The target is a DUF4183 domain-containing protein from Flavobacteriaceae, possibly just one domain of it.

Target sequence: MDNVTGDPGAGNESTVEEVVQAIAPITSRAARVFYPPSIAIDASTNGTFTINLYNEYTTQFATPVAVSTGAPNAIPTYAATDLYYYVTFADSTVFNTGTMSIDGNGVLTYTIIGQPTDLNALINVVFVVK

Starting nanobody, numbered sequentially along the chain: QVQLVESGGGLVQAGDSLRLACAASGITLKNYVIGWFRQAPGKEREYIARINSDGSDIYYADSVKGRYTISRDNAKNTAYLQMNSLKPEDTANYYCAAIEPGYNLDAPESYRYWGQGTQVTVSS

This is the structural model for those sequences.
């Protein structure tokens, strides 16, 4: 029975707790923010469309094109309700960013108002684990 | 066999309110965007409102904005259109429709499932 002091900062137990408290925020943030796989958005036609960002993520992680020797064939994924979804940038000459929205399951609603000059619509997506 | 059934239409006076319901069977509305359309006699069909699956994205046409409120109750598999301050020009057959992901929400021809319609008549 370790009844060593009465000073919470002095014993082995206090030191271990201080280390856990110091690294928990860093470990939590490093594990929780990531870029999902590339997601193709067809901007060839004006209009309002939806795309399920979560399904794009899980589909690509479930069937990687190639894996290294010994790797499992699928990458682990979070559940849709375990994630926050962000569009951190969208080209306002292509998208109406004022009407863009994402629901709690990762479904993005977006409006195309112009066509990209180089066939690529610039949109940046980030996921954050809750 | 998918069915969307509108209800709540009828004859009302200008300034009155009316609430339409769109009850679905054969599909789970939670997975669809729901739109409301109307068509007056001799006129083209008008796209008037839309609500996404969790209600976080809503659209109204300028002709009804501020007077109509779209909502949904996914547990009851039903969508609603609350219509306030009705005018004679709101007289039309009102349709609900459901559209799958990946299609143009602004295009009526992209909506896969349609109700039969419910008539709303607003007398002056």
């Amino acid at each position: 029975m370790d009844n060593v002091t009465g000073d919470p900062g002095a014993g082995n137990e206090s030191t271990v707790e201080e280390v856990v408290q110091a690294i928990a925020p860093i470990t939590s943030r490093a594990a929780r923010v990531f870029y999902p796989p590339s997601i193709a958005i067809d901007a060839s036609t004006n209009g309002t469309f939806t795309i399920n960002l979560y399904n794009e993520y899980t589909t690509q992680f479930a069937t990687p094109v190639a894996v290294s020797t010994g790797a499992p064939n699928a990458i682990p994924t979070y559940a849709a309700t375990d994630l926050y979804y962000y569009v951190t940038f969208a080209d306002s000459t292509v998208f109406n960013t004022g009407t863009m929205s994402i629901d709690g399951n990762g479904v993005l609603t977006y409006t195309i108002i112009g066509q990209p000059t180089d066939l690529n619509a610039l949109i940046n997506v980030v996921f954050v684990v809750k | 066999q998918v069915q969307l059934v509108e209800s709540g239409g009828g004859l009302v006076q200008a300034g009155d309110s009316l609430r339409l319901a769109c009850a679905a069977s054969g599909i789970t509305l939670k997975n669809y965007v729901i739109g409301w359309f109307r068509q007056a006699p001799g006129k083209e069909r008008e796209y008037i409102a839309r609500i996404n699956s969790d209600g976080s994205d809503i659209y109204y046409a300028d002709s009804v904005k501020g007077r109509y409120t779209i909502s949904r109750d996914n547990a009851k598999n039903t969508a609603y259109l609350q219509m306030n301050s009705l005018k004679p020009e709101d007289t039309a057959n009102y349709y609900c429709a459901a559209i799958e992901p990946g299609y143009n929400l602004d295009a009526p021809e992209s909506y896969r499932y349609w109700g039969q319609g419910t008539q709303v008549t607003v007398s002056s």

All structures and binding outcomes here are computed, and none has been tested by experiment.

What is D54H predicted to do to the starting design's binding? Weaken it. The binder's Asp54, in CDR2, rests against the target's Asp103 despite their like charges and hydrogen-bonds to the backbone of target Gly104. Histidine removes that repulsion, yet the variant has no reliable docking position. Its ring may fit poorly here. The starting design remains the current lead.

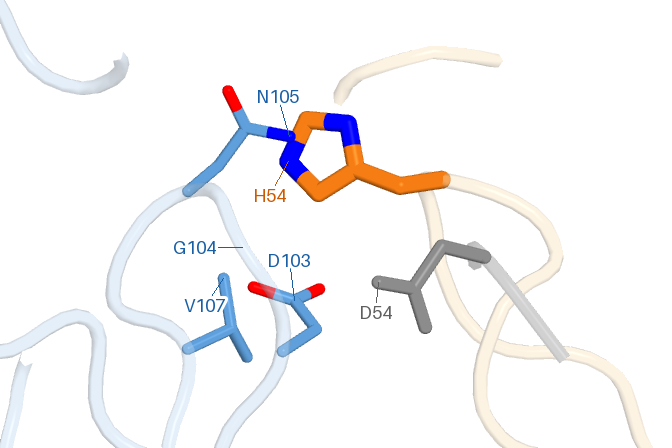
D54H near target Asp103, Gly104, Asn105 and Val107, with the old side chain gray, the new one orange and target residues blue. Only one of the repeated predictions is pictured each time, with dashes for its possible hydrogen bonds; the discussion ignores those that don't recur across predictions.

Is a variant with R50M, D57N and G102R expected to bind less well than the current lead? Yes, less well. In the lead's CDR2, Arg50 only grazes target Thr48 and Thr109, while Asp57 hydrogen-bonds to target Ser101 and lies against Thr109. In CDR3, the backbone of Gly102 hydrogen-bonds to target Thr50. The variant cannot be placed with confidence, and no one mutation can be blamed. All three are dropped.

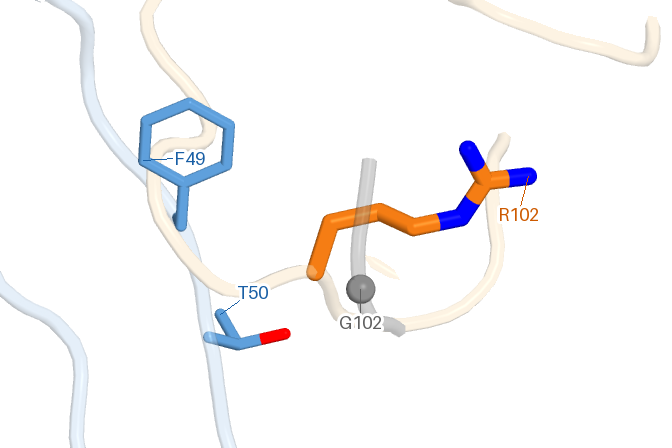
G102R beside target Phe49 and Thr50, with the variant overlaid on the earlier design's pose.

Imagine a binder that differs from the current lead only by S53Y. How would its predicted affinity compare? It is much higher. The binder's Ser53, in CDR2, hardly reaches target Asp103, whereas tyrosine hydrogen-bonds to target Thr50 and packs against Thr50 and Val107. The broad ring probably covers surface that serine leaves bare, outweighing the loss of the backbone bond from binder Gly102 to Thr50. This variant becomes the current lead.

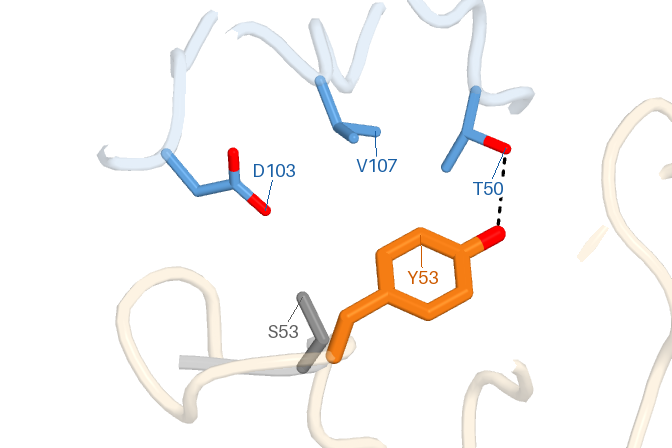
S53Y with target Thr50, Asp103 and Val107.

Does D54W compromise predicted binding? Yes, severely. The binder's Asp54 gives up its contacts with target Asp103 and Gly104, and tryptophan leans on target Asn105 instead. Binder Asp57 also stops packing against target Ser101. Together with the histidine result, this suggests that the site accommodates rings badly, even when they remove a charge repulsion. Asp54 stays.

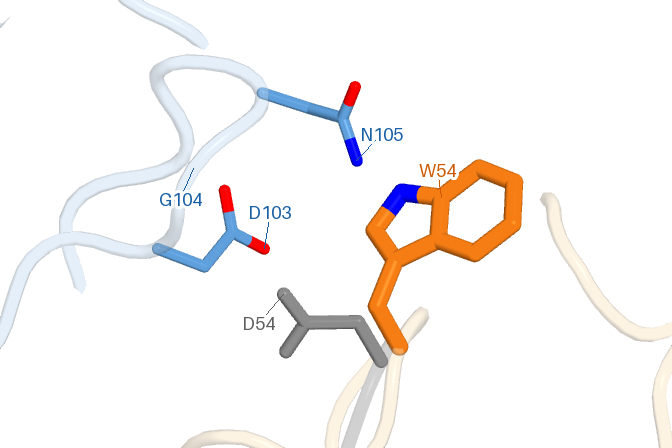
D54W with target Asp103, Gly104 and Asn105.

How would you sum up the predicted effect of N52E, Y53P and D57N on binding? A steep decline. In the lead's CDR2, Asn52 brushes target Asp103 and Thr109, Tyr53 engages Thr50 and Val107, and Asp57 engages Ser101 and Thr109. No dependable pose emerges for the variant. Proline removes the tyrosine ring and glutamate adds negative charge near Asp103, so either could contribute, but this step cannot separate the causes. The lead is unchanged.

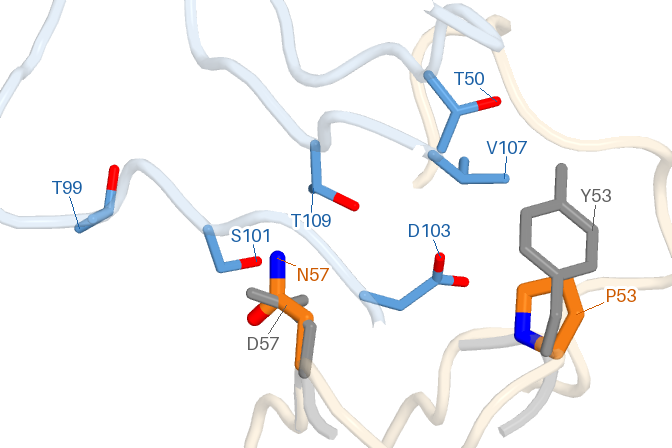
D57N and Y53P with target Thr50, Ser101, Val107 and Thr109, superimposed on the earlier design's pose.

Do D54W, S56N and D57Q leave the binder with lower modelled affinity than the current lead? Yes, far lower. These CDR2 mutations replace Asp54 against target Asp103 and Gly104, Ser56 at the fringe of Asp103, and Asp57 against target Ser101 and Thr109. The variant's placement is uncertain. Trp54 is already very unfavorable alone, so little can be learned about its companions. None is kept.

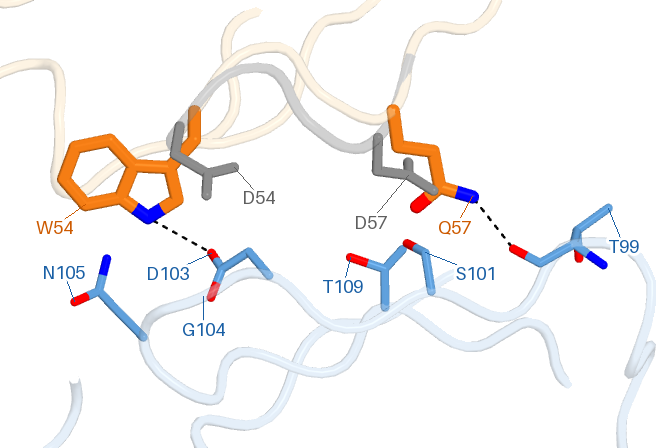
D57Q and D54W with target Ser101, Asp103, Gly104, Asn105 and Thr109.

Suppose the only change is L105Y. Where would the predicted affinity fall relative to the current lead? Far below it. The binder's Leu105, in CDR3, packs against target Thr48 and shares a backbone-to-backbone hydrogen bond with it. With tyrosine, no convincing complex forms in the prediction. Tyrosine could make the same backbone bond in principle, so its larger, stiffer side chain may keep the loop from settling against the target strand. Leu105 is retained.

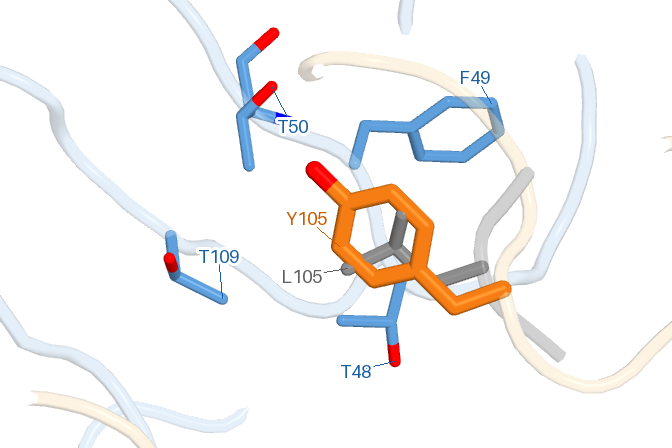
L105Y near target Thr48, Phe49, Thr50 and Thr109, laid over the earlier design's pose.

Is N52H expected to harm binding? Yes, predicted binding weakens. The binder's Asn52 makes only glancing contact with target Asp103 and Thr109. Histidine hydrogen-bonds to Thr109 and packs against it, but binder Asp57 loses its own packing there. The ring may be competing with its neighbor for the same spot, so a new hydrogen bond need not be a net gain. The mutation is discarded.

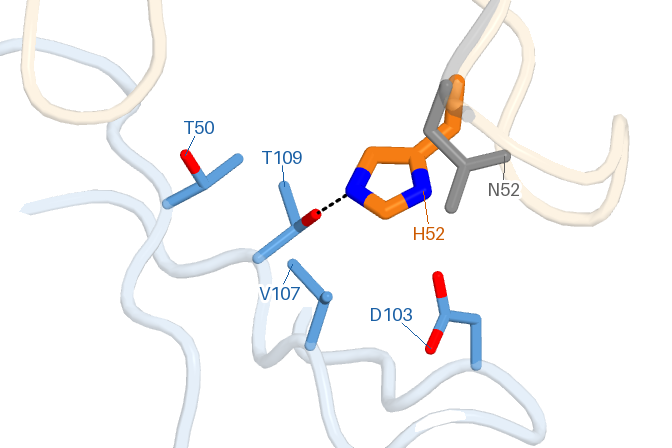
N52H with target Thr50, Asp103, Val107 and Thr109.

What verdict describes the predicted binding consequence of S56D? Decline. The binder's Ser56 scarcely meets target Asp103, while aspartate presses against it. This brings negative side chains together, with binder Asp54 already close by, and repulsion is the likely cost. The current lead keeps Ser56.

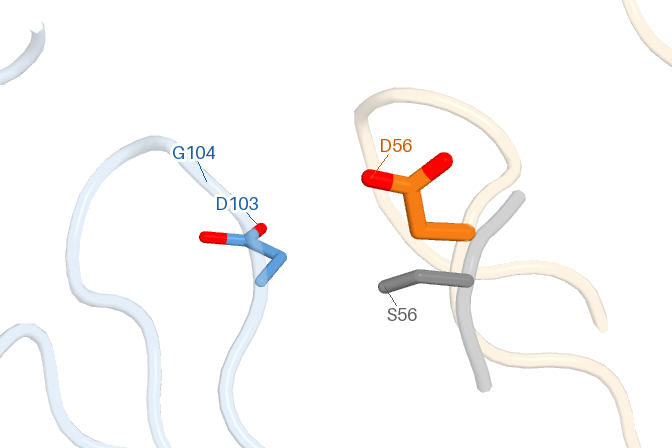
S56D beside target Asp103 and Gly104.

Would a variant carrying D57Y, Y103S and D106Q be predicted to bind less well than the current lead? Yes, much less well. Besides replacing the Asp57 that bonds to target Ser101, this step alters CDR3. There, binder Tyr103 lightly touches target Thr48 and Phe49, and Asp106 packs on Thr48 and hydrogen-bonds to both its side chain and its backbone. The variant has no trustworthy pose. Disturbing polar anchors in both loops is a plausible cause, and the mutations are dropped.

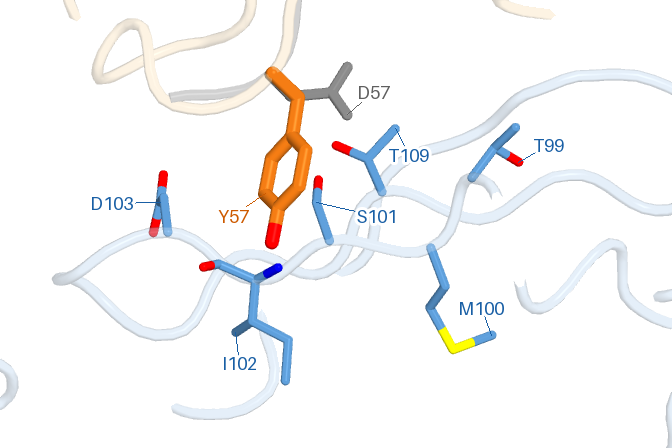
D57Y near target Thr99, Ser101, Asp103 and Thr109, overlaid on the earlier design's pose.

Picture the current lead with N52I and nothing else changed. How does its computed affinity compare? It is higher. Like asparagine, the binder's Ile52 only skims target Asp103 and Thr109, and binder Asp57 loses its packing against target Ser101, so the contacts do not explain the gain. A branched, nonpolar side chain might help shape CDR2, but that is conjecture. The variant becomes the current lead, carrying Ile52 and Tyr53.

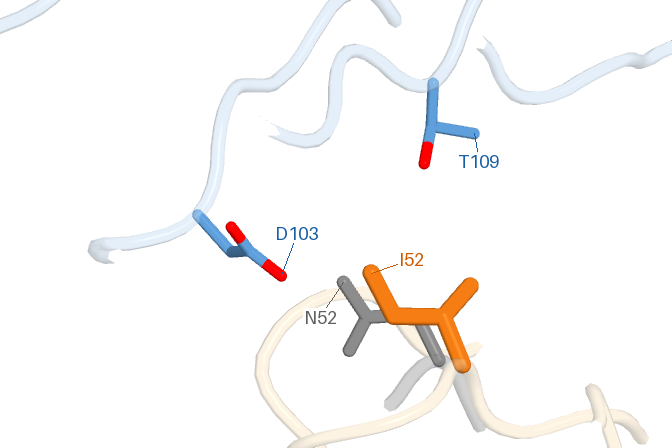
N52I with target Asp103 and Thr109.

Do I52M, Y53F and G102A compromise predicted binding? Yes, badly. In the lead, Ile52 sits loosely by target Asp103 and Thr109, Tyr53 engages Thr50 and Val107, and Gly102 just reaches Phe49 and Thr50. The variant finds no clear binding position. Each mutation looks mild: a more flexible chain, a missing hydroxyl, an added methyl group. Which of them matters is unresolved, and the lead stands.

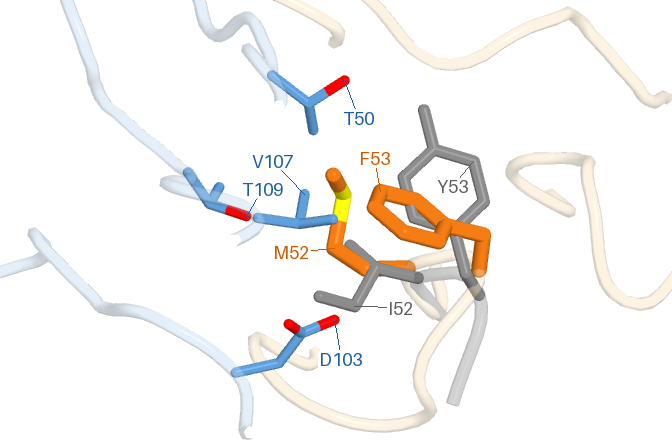
Y53F and I52M with target Thr50, Asp103, Val107 and Thr109, placed on the earlier design's pose.

Put briefly, what do P101L, L105T and D106N do to modelled binding? They weaken it sharply. All lie in the binder's CDR3, where Pro101 grazes target Thr50 while Leu105 and Asp106 hold target Thr48. The variant cannot be docked reliably. Losing proline's rigidity, leucine's packing and aspartate's charge together may unsettle the loop. None is carried forward.

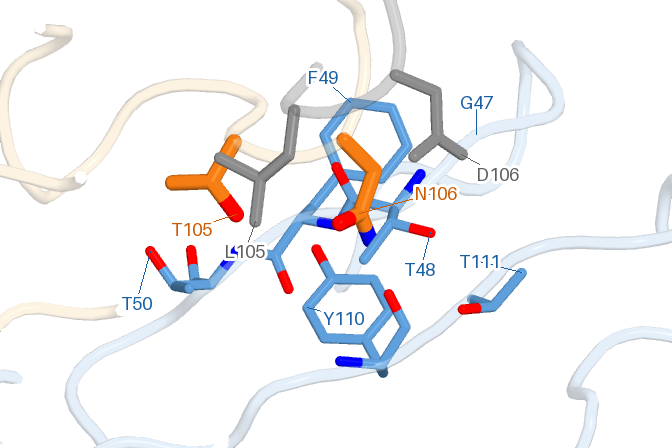
D106N and L105T near target Gly47, Thr48, Phe49 and Thr50, superimposed on the earlier design's pose.

Is the variant with D57S, G102R and L105M predicted to bind less well than the current lead? Yes, by a wide margin. The binder's Arg102 reaches beyond glycine's light contacts to pack on target Ile51 and form a salt bridge with target Glu56. Met105 keeps the backbone bond and packing at target Thr48 and spreads onto Phe49 and Thr50. Ser57, however, loses aspartate's hydrogen bond to target Ser101 and its packing on Thr109. That loss may outweigh the gains, or the new CDR3 contacts may come with strain. The lead does not change.

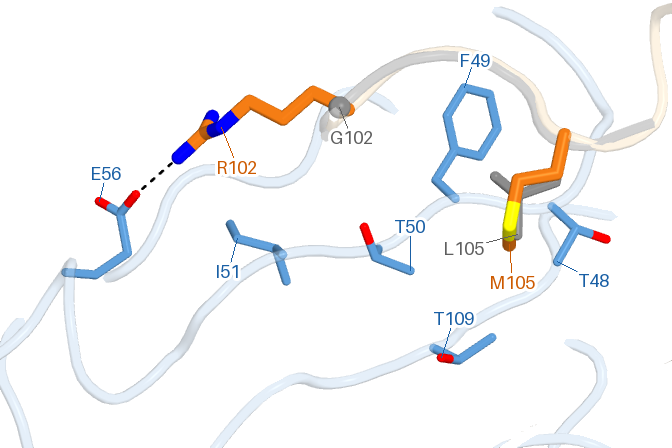
L105M and G102R with target Thr48, Phe49, Thr50, Ile51 and Glu56.

If Y53G were the only difference from the current lead, how would the expected affinity compare? It would be much lower. The binder loses Tyr53's contacts with target Thr50 and Val107, and glycine barely approaches target Asp103. Binder Ile52 now packs on Thr50 and Thr109, and the backbone of binder Asp54 bonds to Asp103, but these apparently cannot replace the ring. As with serine, a small residue serves poorly here, so Tyr53 stays.

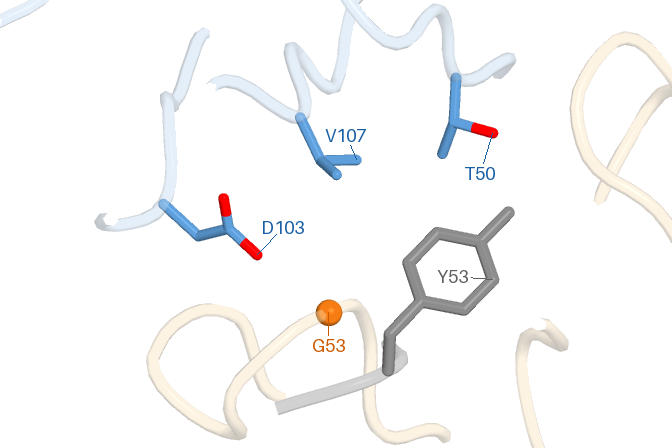
Y53G with target Thr50, Asp103 and Val107.

Do V33A, D54T and Y103K impair predicted binding? No, they strengthen it. Where binder Asp54 faced a like charge, Thr54 hydrogen-bonds to target Asp103 and packs on Val107. Binder Ser56 now also bonds to and rests on Asp103, and Ile52 packs on target Thr50, while Tyr53 lets go of Thr50. Position 33, in CDR1, has no steady target contact either way, and binder Lys103 skims target Thr48 and Phe49 just as tyrosine did. Trading repulsion for a hydrogen bond is an appealing explanation, though this step does not isolate it. All three mutations enter the current lead.

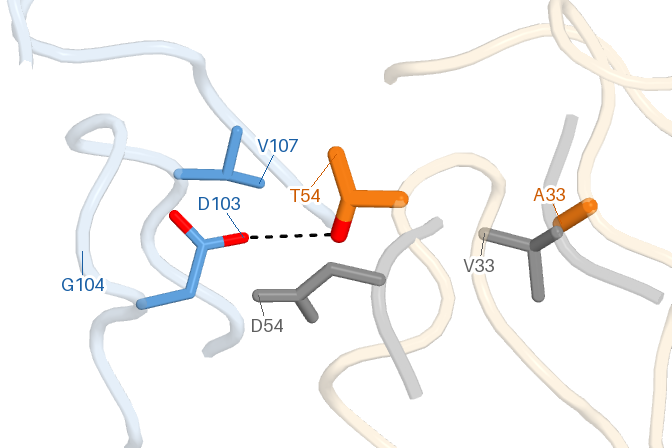
D54T and V33A, with target Asp103, Gly104 and Val107.

In short, what is the predicted binding consequence of I52S, D57E and P101I? A large decline. The binder's Ser52 loses isoleucine's packing on target Thr50, and the backbone bond from binder Gly102 to Thr50, which the current lead has regained, disappears. Glu57 preserves the contacts with target Ser101 and Thr109, and Ile101 touches Thr50 as lightly as proline does. A looser hold around Thr50 may be responsible, although the mutations are not tested separately. They are not kept.

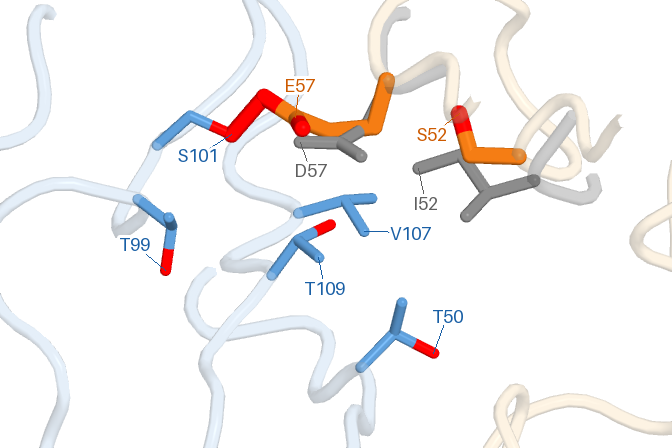
D57E and I52S with target Thr50, Ser101, Val107 and Thr109.

The best design overall carries V33A, N52I, S53Y, D54T and Y103K. It is predicted to bind far better than the starting nanobody, with a confidently modelled interface.

Final sequence: QVQLVESGGGLVQAGDSLRLACAASGITLKNYAIGWFRQAPGKEREYIARIIYTGSDIYYADSVKGRYTISRDNAKNTAYLQMNSLKPEDTANYYCAAIEPGKNLDAPESYRYWGQGTQVTVSS

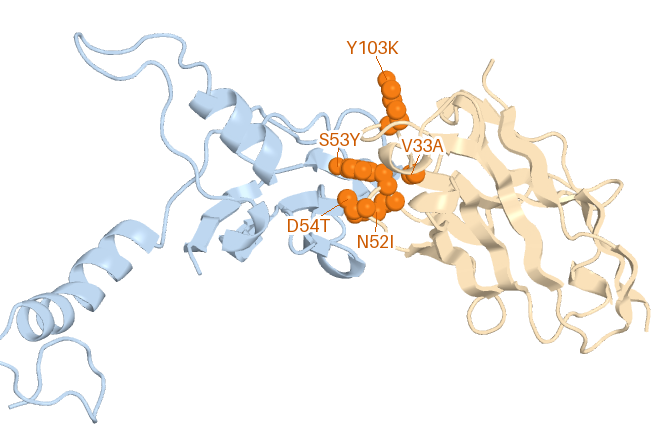
The whole final complex, with the target pale blue, the binder pale orange and side chains that differ from the start as orange spheres.

The predictions favor a binder that holds this target's threonine-rich strands with both CDR2 and CDR3. In CDR2, they favor nonpolar Ile52 against target Thr50 and the large ring of Tyr53 against target Val107. Target Asp103 appears to suit small, neutral hydroxyl side chains, supplied by binder Thr54 and Ser56. Binder Asp57 bonds to target Ser101 and packs on Thr109; every variant replacing it fares worse, though each has other mutations too.

In CDR3, the favored arrangement is the original one along the target's backbone. Binder Gly102 bonds to Thr50, Asn104 bonds to the backbone of Asn46 and Thr48 and packs on Phe49, and Leu105 and Asp106 hold Thr48 through hydrogen bonds and packing. Binder Ala33 and Lys103 have no demonstrated role of their own.

The predictions disfavor added negative charge beside target Asp103 and, in the binder, histidine at 52, serine or glycine at 53, bulky rings at 54 and tyrosine at 105. They also caution against new contacts that come at the expense of existing ones.